The starting design is a nanobody directed at a DUF3253 domain-containing protein from Ruficoccus.

Target: MDEAKMRRVIFGVTRERGESGTACPSDAARKISPYKWRALMPQIIGAARRMAADGEIVMVQNGQPVDPATAKGAFRLRLPPGKF

Starting design: DVQLQESGGGLVQAGGSLRLSCAASGSISSLNLMGWWRQAPGKEREFVARILNGGSAHLADSVKGRFTISIDSAENTLALQMNRLKPEDTAVYYCFAMSSDVYWGQGTQVTVSS

Predicted starting complex, target first:
């Protein structure tokens, strides 16, 4: 699947949650393929981690920003400060 | 309720250096992500750099190789070292921090003359 499309959808679902809200990576997968989203999850999670490493989005766990390079386990997504 | 206060701005000639600091009212170790934005007159604000507590940093392409972002836990400050400054770096620089909430400083003016 196209990286640029994944990034646009990931950013879009995250933005829909507002400045203080969070989105799950599955929100992006479901938007791309409502019936087969589970198969997309590895690609979506990978793209989200790359976006976080690039500063385009913030990975959060327990409501707190985490480092995409070292964080393990499930995560949610939030807008970076200044990206409304 | 965290307050951020920038310092170190000023007037400098092109090719010069400045070091900006951002002091936090609480322990900086409780702030998971910190960084800098800037805004020049008549332009949209521009991302400069961010650092995650614990080490990872990301800088905008326009400042890579010239600027360095760091956290000084002993001084409880975020720093931005700005080298080889250009007139295009002229802007108000804003410190920000993020935990569960987002905090912004008031800004410090950096002016780079040719």
């Amino acid at each position: 699947m196209d990286e640029a499309k994944m990034r646009r959808v990931i950013f879009g679902v995250t933005r829909e949650r507002g400045e203080s809200g969070t989105a799950c990576p599955s929100d992006a997968a479901r938007k791309i393929s409502p019936y087969k989203w589970r198969a997309l999850m590895p690609q979506i999670i990978g793209a989200a981690r790359r976006m976080a490493a690039d500063g385009e989005i913030v990975m959060v766990q327990n409501g707190q920003p985490v480092d995409p390079a070292t964080a393990k386990g499930a995560f949610r997504l939030r807008l970076p400060p200044g990206k409304f | 309720d965290v307050q951020l206060q920038e310092s170190g701005g000023g007037l400098v000639q092109a090719g010069g250096s400045l070091r900006l600091s951002c002091a936090a009212s609480g322990s900086i170790s409780s702030l998971n992500l910190m960084g800098w934005w800037r805004q020049a007159p008549g332009k949209e604000r521009e991302f400069v750099a961010r650092i995650l507590n614990g080490g990872s940093a990301h800088l905008a392409d326009s400042v890579k190789g010239r600027f360095t972002i760091s956290i000084d836990s002993a001084e409880n400050t975020l720093a931005l070292q700005m080298n080889r400054l250009k007139p295009e770096d002229t802007a108000v620089y804003y410190c920000f921090a993020m935990s569960s909430d987002v905090y912004w400083g008031q800004g410090t003016q950096v002016t780079v003359s040719s």

Residues are numbered sequentially along each chain, not by an antibody scheme. All structures and effects on binding described here are computed, not measured.

The nanobody sits mostly on target loops. Its Asn32, Leu33, Leu52 and Met98 gather around the target's Pro65, while Trp37, Phe96, Val102 and Trp104 cover the target's Pro81. From CDR2, Arg50, Ser56 and His58 hydrogen-bond to the target's Ala52, Asp67 and Asp54, respectively. Each step modifies the incumbent, the best design so far, and replacements always refer to the nanobody.

## Step 1: positions 56 and 100

With S56N/S100L, predicted binding is weaker. In the incumbent, Ser56 hydrogen-bonds to the target's Asp67, and the backbone of Ser100 to its Arg78. The variant cannot be placed reliably, leaving it unclear which replacement is responsible.

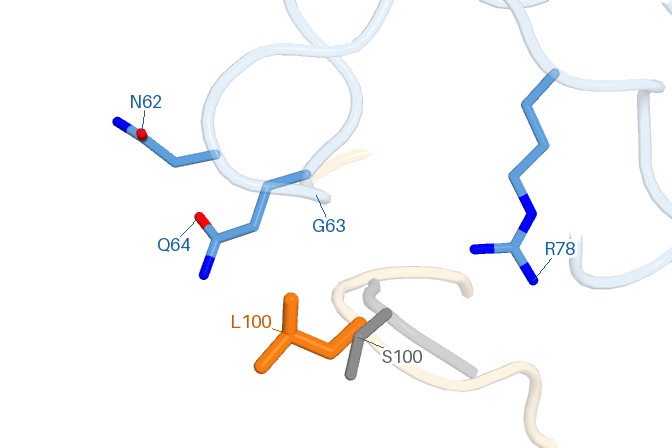
S100L near the target's Gly63, Gln64 and Arg78, with the old side chain gray, the new one orange and target residues blue. Here and below, any dashes link polar atoms that lie close in one sampled model; the text counts only contacts that most of the models share.

## Step 2: positions 58 and 101

H58K/D101E is expected to enhance affinity, and both replacements are kept. Lys58 rests against the target's Asp54 but lacks the histidine's hydrogen bond to that backbone. Asp101 only grazed the target's Arg78, and Glu101 finds no lasting partner. The nanobody's Asn32 also loses its hydrogen bond, so the contacts do not explain the gain.

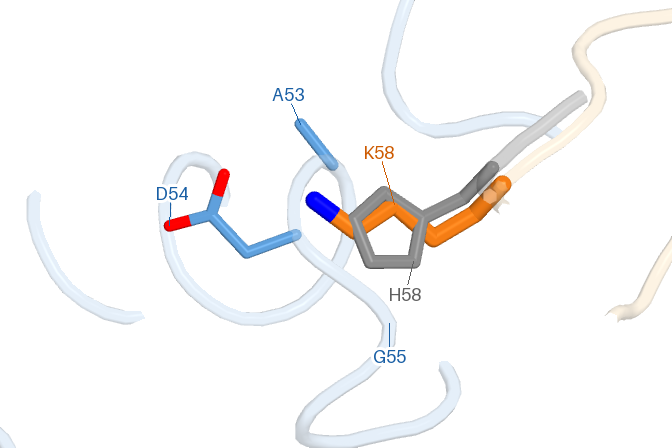
H58K beside the target's Ala53, Asp54 and Gly55.

## Step 3: positions 100 and 102

The modelled interaction gets much weaker with S100W/V102N. Trp100 lies against the target's Asn62, Gly63 and Gln64, but the backbone bond to Arg78 disappears. Asn102 bonds to that arginine instead, giving up valine's packing on the target's Pro81. Either the bulky ring or the loss of nonpolar cover could be costly.

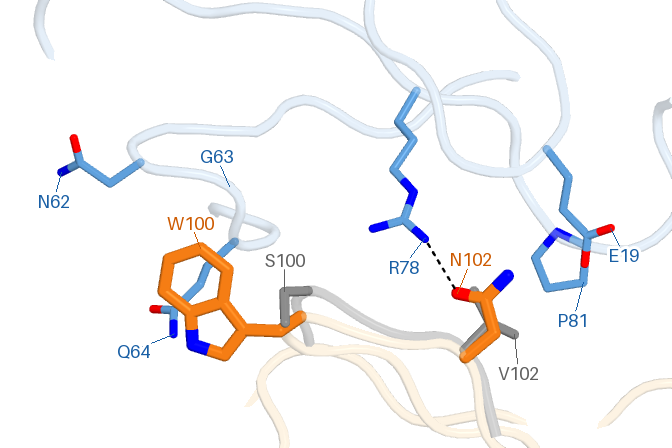
S100W/V102N with the target's Asn62, Gly63, Gln64, Arg78 and Pro81.

## Step 4: position 33

L33E is expected to reduce affinity sharply. Leu33 in CDR1 packs against the target's Val58 and Pro65, whereas the glutamate variant has no dependable pose. Burying a charge against these nonpolar side chains is probably unfavorable.

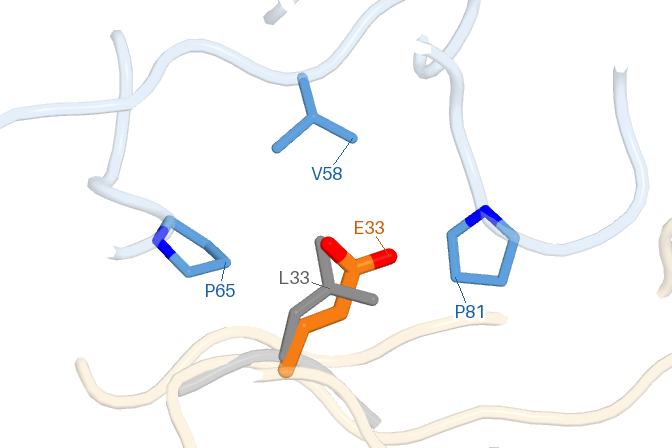
L33E laid onto the earlier design's pose, near the target's Val58, Pro65 and Pro81.

## Step 5: position 96

Predicted binding is far weaker after F96L. Phe96 in CDR3 lies against the target's Pro81, and with leucine the docking becomes uncertain. Aromatic faces pair well with proline rings, and a smaller, branched side chain may be a poor substitute.

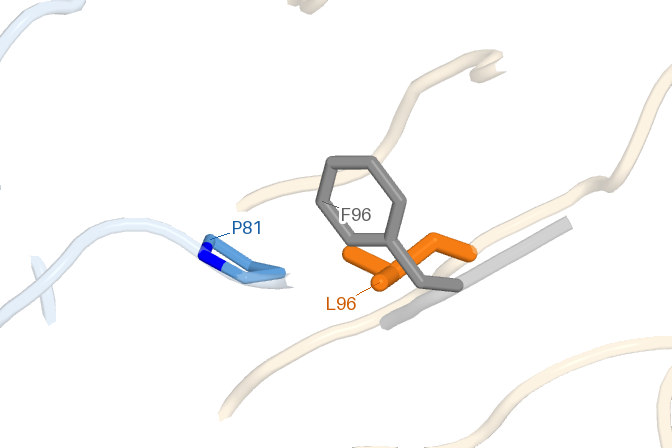
F96L beside the target's Pro81.

## Step 6: positions 52 and 99

L52F/S99T makes the modelled interaction stronger and becomes the incumbent. Leu52 was touching the target's Val66 and Asp67; Phe52 also reaches Pro65 and Pro68, plausibly because its broad ring suits this proline-rich loop. Thr99, like serine, only skims the target, while the nanobody's Arg50 adds a bond to the target's Ala53 backbone. Either replacement may contribute.

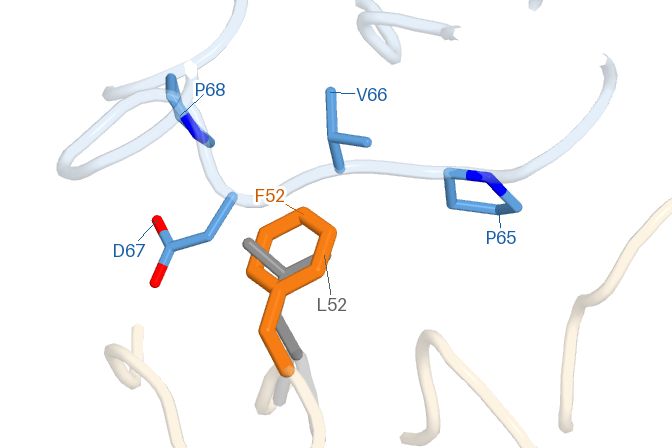
L52F against the target's Pro65, Val66, Asp67 and Pro68.

## Step 7: positions 50 and 55

A large drop in affinity is predicted for R50I/G55L. Arg50 donated hydrogen bonds to the backbone of the target's Ala52 and Ala53, which an isoleucine side chain cannot do. Leu55 gains no stable contact, and losing glycine may strain CDR2. Nearby, the nanobody's Phe52 slips off the target's Pro65, and Ser56 loses its backbone bond to Asp67.

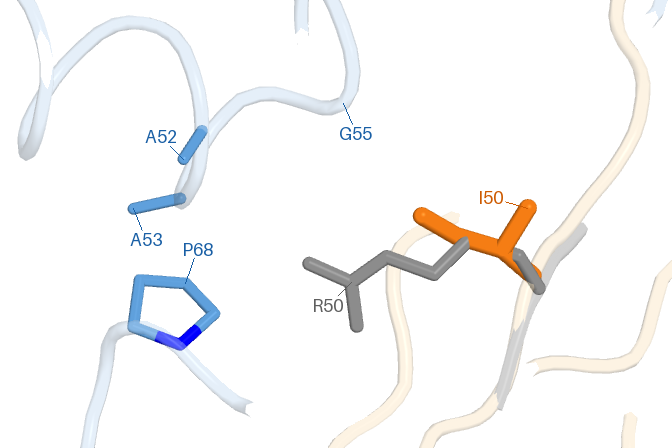
R50I near the target's Ala52, Ala53, Gly55 and Pro68.

## Step 8: positions 32 and 52

N32Q/F52N leaves predicted binding much weaker. Asn32 was hydrogen-bonded to the target's Pro65 backbone, and Phe52 covered the stretch from Pro65 to Pro68. No trustworthy pose emerges for the variant. Lengthening one side chain and stripping the other of its ring may both loosen the hold on this loop.

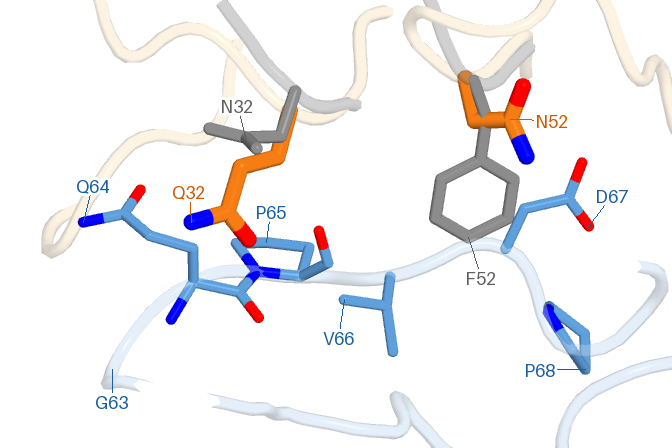
N32Q/F52N laid onto the earlier design's pose, along the target's loop from Gly63 to Pro68.

## Step 9: positions 32 and 50

For N32V/R50K, the modelled interaction gets considerably weaker. Val32 still touches the target's Pro65 but cannot reproduce asparagine's hydrogen bond. Lys50 keeps the positive charge yet merely brushes the target's Ala52 and Gly55. This suggests that arginine's reach and multiple donors matter beyond its charge, though the two losses cannot be separated.

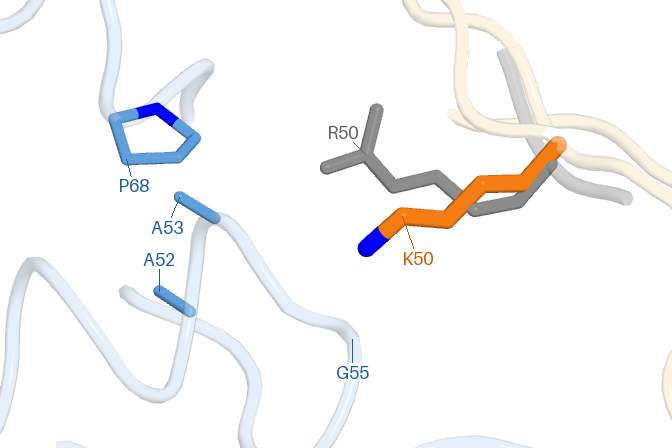
R50K near the target's Ala52, Ala53, Gly55 and Pro68.

## Step 10: positions 32 and 33

N32V/L33W is expected to reduce affinity greatly. Val32 again lacks the bond to the target's Pro65. Trp33 retains leucine's partners and extends to the target's Pro80 and Pro81, but the nanobody's Arg50 and Trp104 lose contacts with Ala52 and Gly82. The large ring may be displacing its neighbors, or the missing bond may dominate.

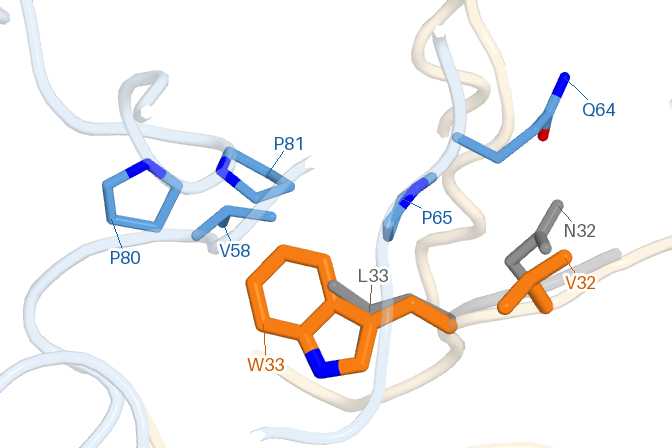
N32V/L33W with the target's Val58, Gln64, Pro65, Pro80 and Pro81.

## Step 11: position 99

Predicted binding is essentially unchanged by T99V, so threonine stays. Both similarly shaped residues sit at the fringe of the target's Gly63, Gln64, Pro65 and Arg78. The hydroxyl appears dispensable.

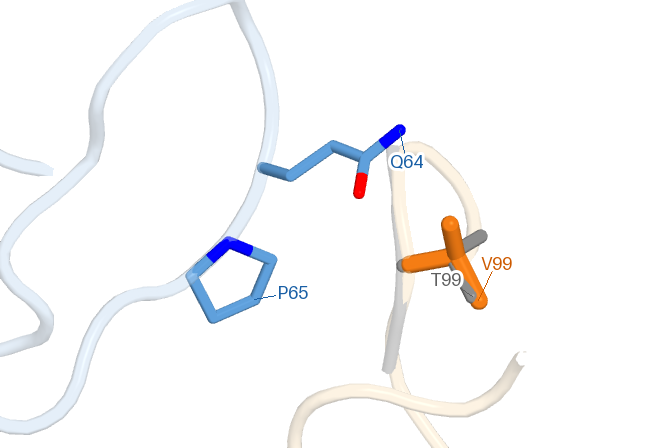
T99V near the target's Gln64 and Pro65.

## Step 12: position 58

The reversion K58H leaves the modelled interaction about the same, and lysine remains. Histidine keeps the packing on the target's Asp54 and adds backbone bonds to Ala53 and Asp54, to no evident benefit. This hints that lysine was not the main source of the gain in step 2.

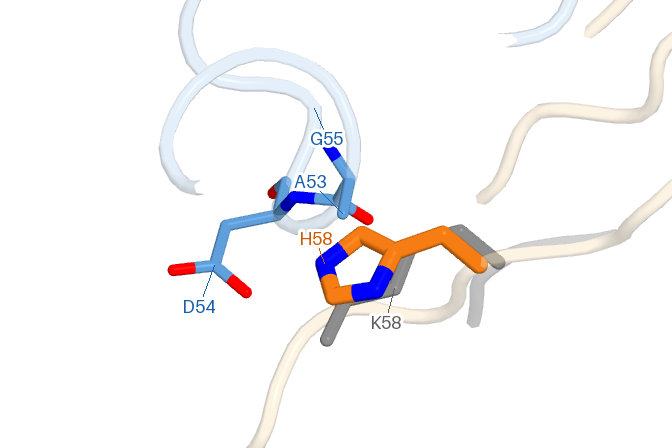
K58H beside the target's Ala53, Asp54 and Gly55.

## Step 13: position 100

S100D has little effect on expected affinity and is not adopted. Aspartate preserves the bond to the target's Arg78, which uses the nanobody's backbone. Despite the nearby positive charge, no salt bridge appears.

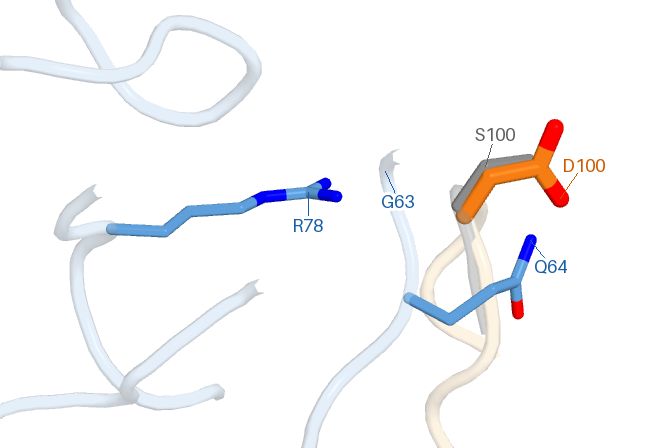
S100D near the target's Gly63, Gln64 and Arg78.

## Step 14: position 100

With S100L alone, predicted binding is stronger, and the variant becomes the incumbent. Leucine keeps the backbone bond to the target's Arg78 and adds packing on Val60 and Gly63, a nonpolar fit that plausibly explains the gain. Elsewhere, the nanobody's Leu33, Arg50 and Lys58 pick up the target's terminal Phe84, while Trp37 and Arg50 lose their bonds to Pro81 and Ala52. S56N now looks the likelier liability in step 1, although the surrounding sequence has changed.

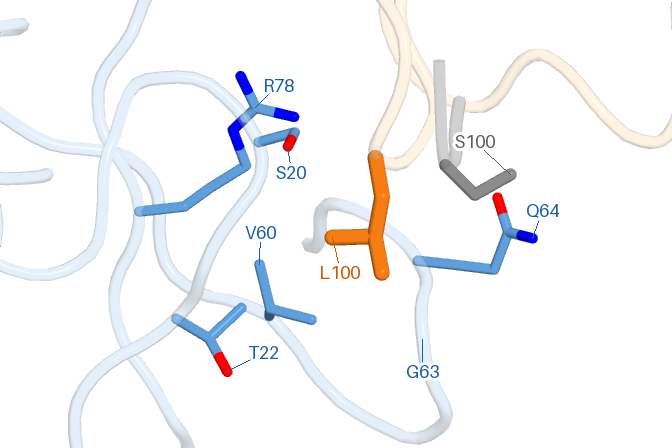
S100L with the target's Val60, Gly63, Gln64 and Arg78.

## Step 15: positions 56 and 100

The modelled interaction becomes far weaker with S56K/L100H. Lys56 keeps the backbone bond to the target's Asp67 and touches Ala69, but serine's side-chain bond is gone. His100 still bonds to the target's Arg78 without leucine's packing on Val60 and Gly63. Several contacts with the target's Phe84 also vanish. Both replacements remove something that looks useful.

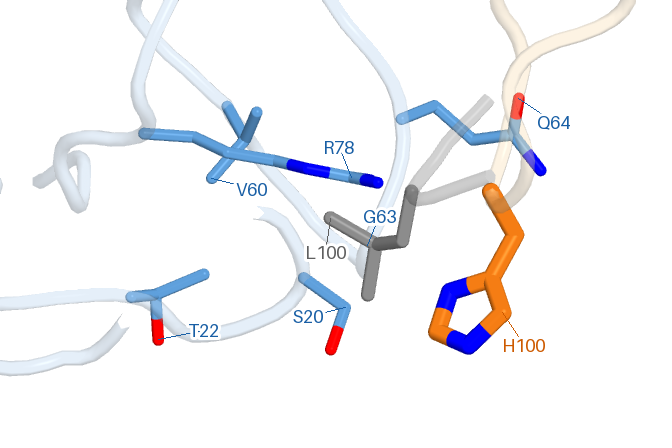
L100H with the target's Val60, Gly63, Gln64 and Arg78.

## Step 16: position 99

T99S is expected to reduce affinity, so threonine is retained. Neither residue does more than graze the target around Gln64 and Pro65, yet the nanobody's Leu33, Trp37 and Phe47 lose the target's Phe84 as some earlier contacts return. Since valine was tolerated, a β-branched side chain may help shape CDR3.

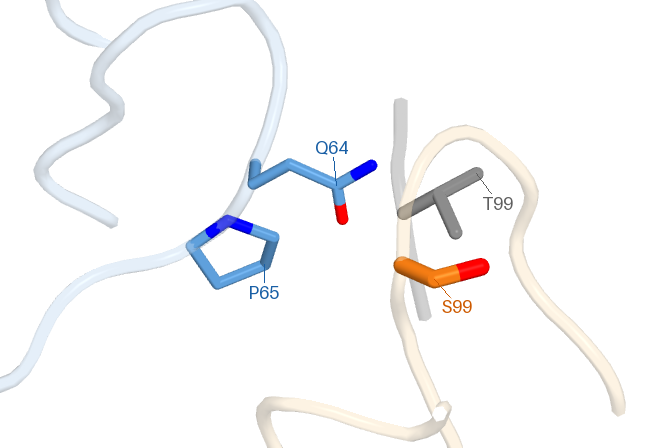
T99S near the target's Gln64 and Pro65.

## The resulting design

The best design carries L52F/H58K/S99T/S100L/D101E. Its predicted binding is much stronger than that of the starting design, and its interface is modelled with confidence.

Final design: DVQLQESGGGLVQAGGSLRLSCAASGSISSLNLMGWWRQAPGKEREFVARIFNGGSAKLADSVKGRFTISIDSAENTLALQMNRLKPEDTAVYYCFAMTLEVYWGQGTQVTVSS

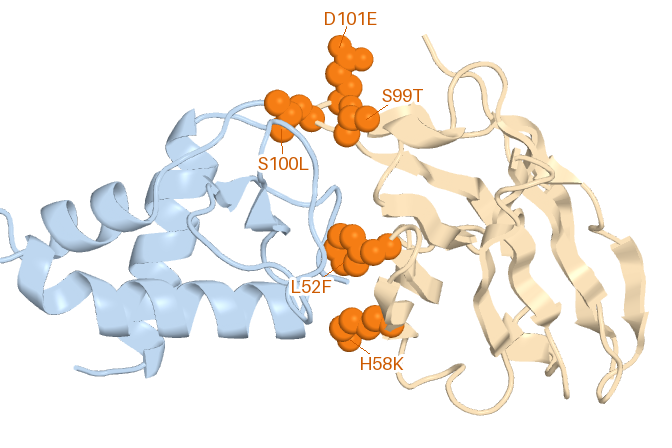
The whole final complex, with the target pale blue, the nanobody pale orange and side chains that differ from the start as orange spheres.

## What the target wants

The predictions favor nonpolar cover over the target's prolines and Phe84. The nanobody's Phe52 spans the Pro65 to Pro68 loop, with Leu33 also on Pro65. Phe96, Trp37, Val102 and Trp104 surround Pro81, and Leu33, Trp37, Phe47, Arg50, Lys58 and Phe96 enclose Phe84. In CDR3, Met98 lies on the target's Val58 and Arg78, and leucine is favored at position 100 for reaching Val60 while keeping the backbone bond to Arg78.

Among the nanobody's polar residues, the predictions favor keeping Asn32 for the target's Pro65 backbone, Ser56 for its Asp67, and Arg50, although each was replaced only alongside another change. Position 99 appears to prefer threonine or valine, and position 58 accepts lysine or histidine.

The clearest things to avoid are glutamate at 33, leucine at 96 and serine at 99. Paired replacements also argue, less directly, against tryptophan at 33 or 100, histidine at 100, asparagine at 52 or 102, and leucine in place of Gly55.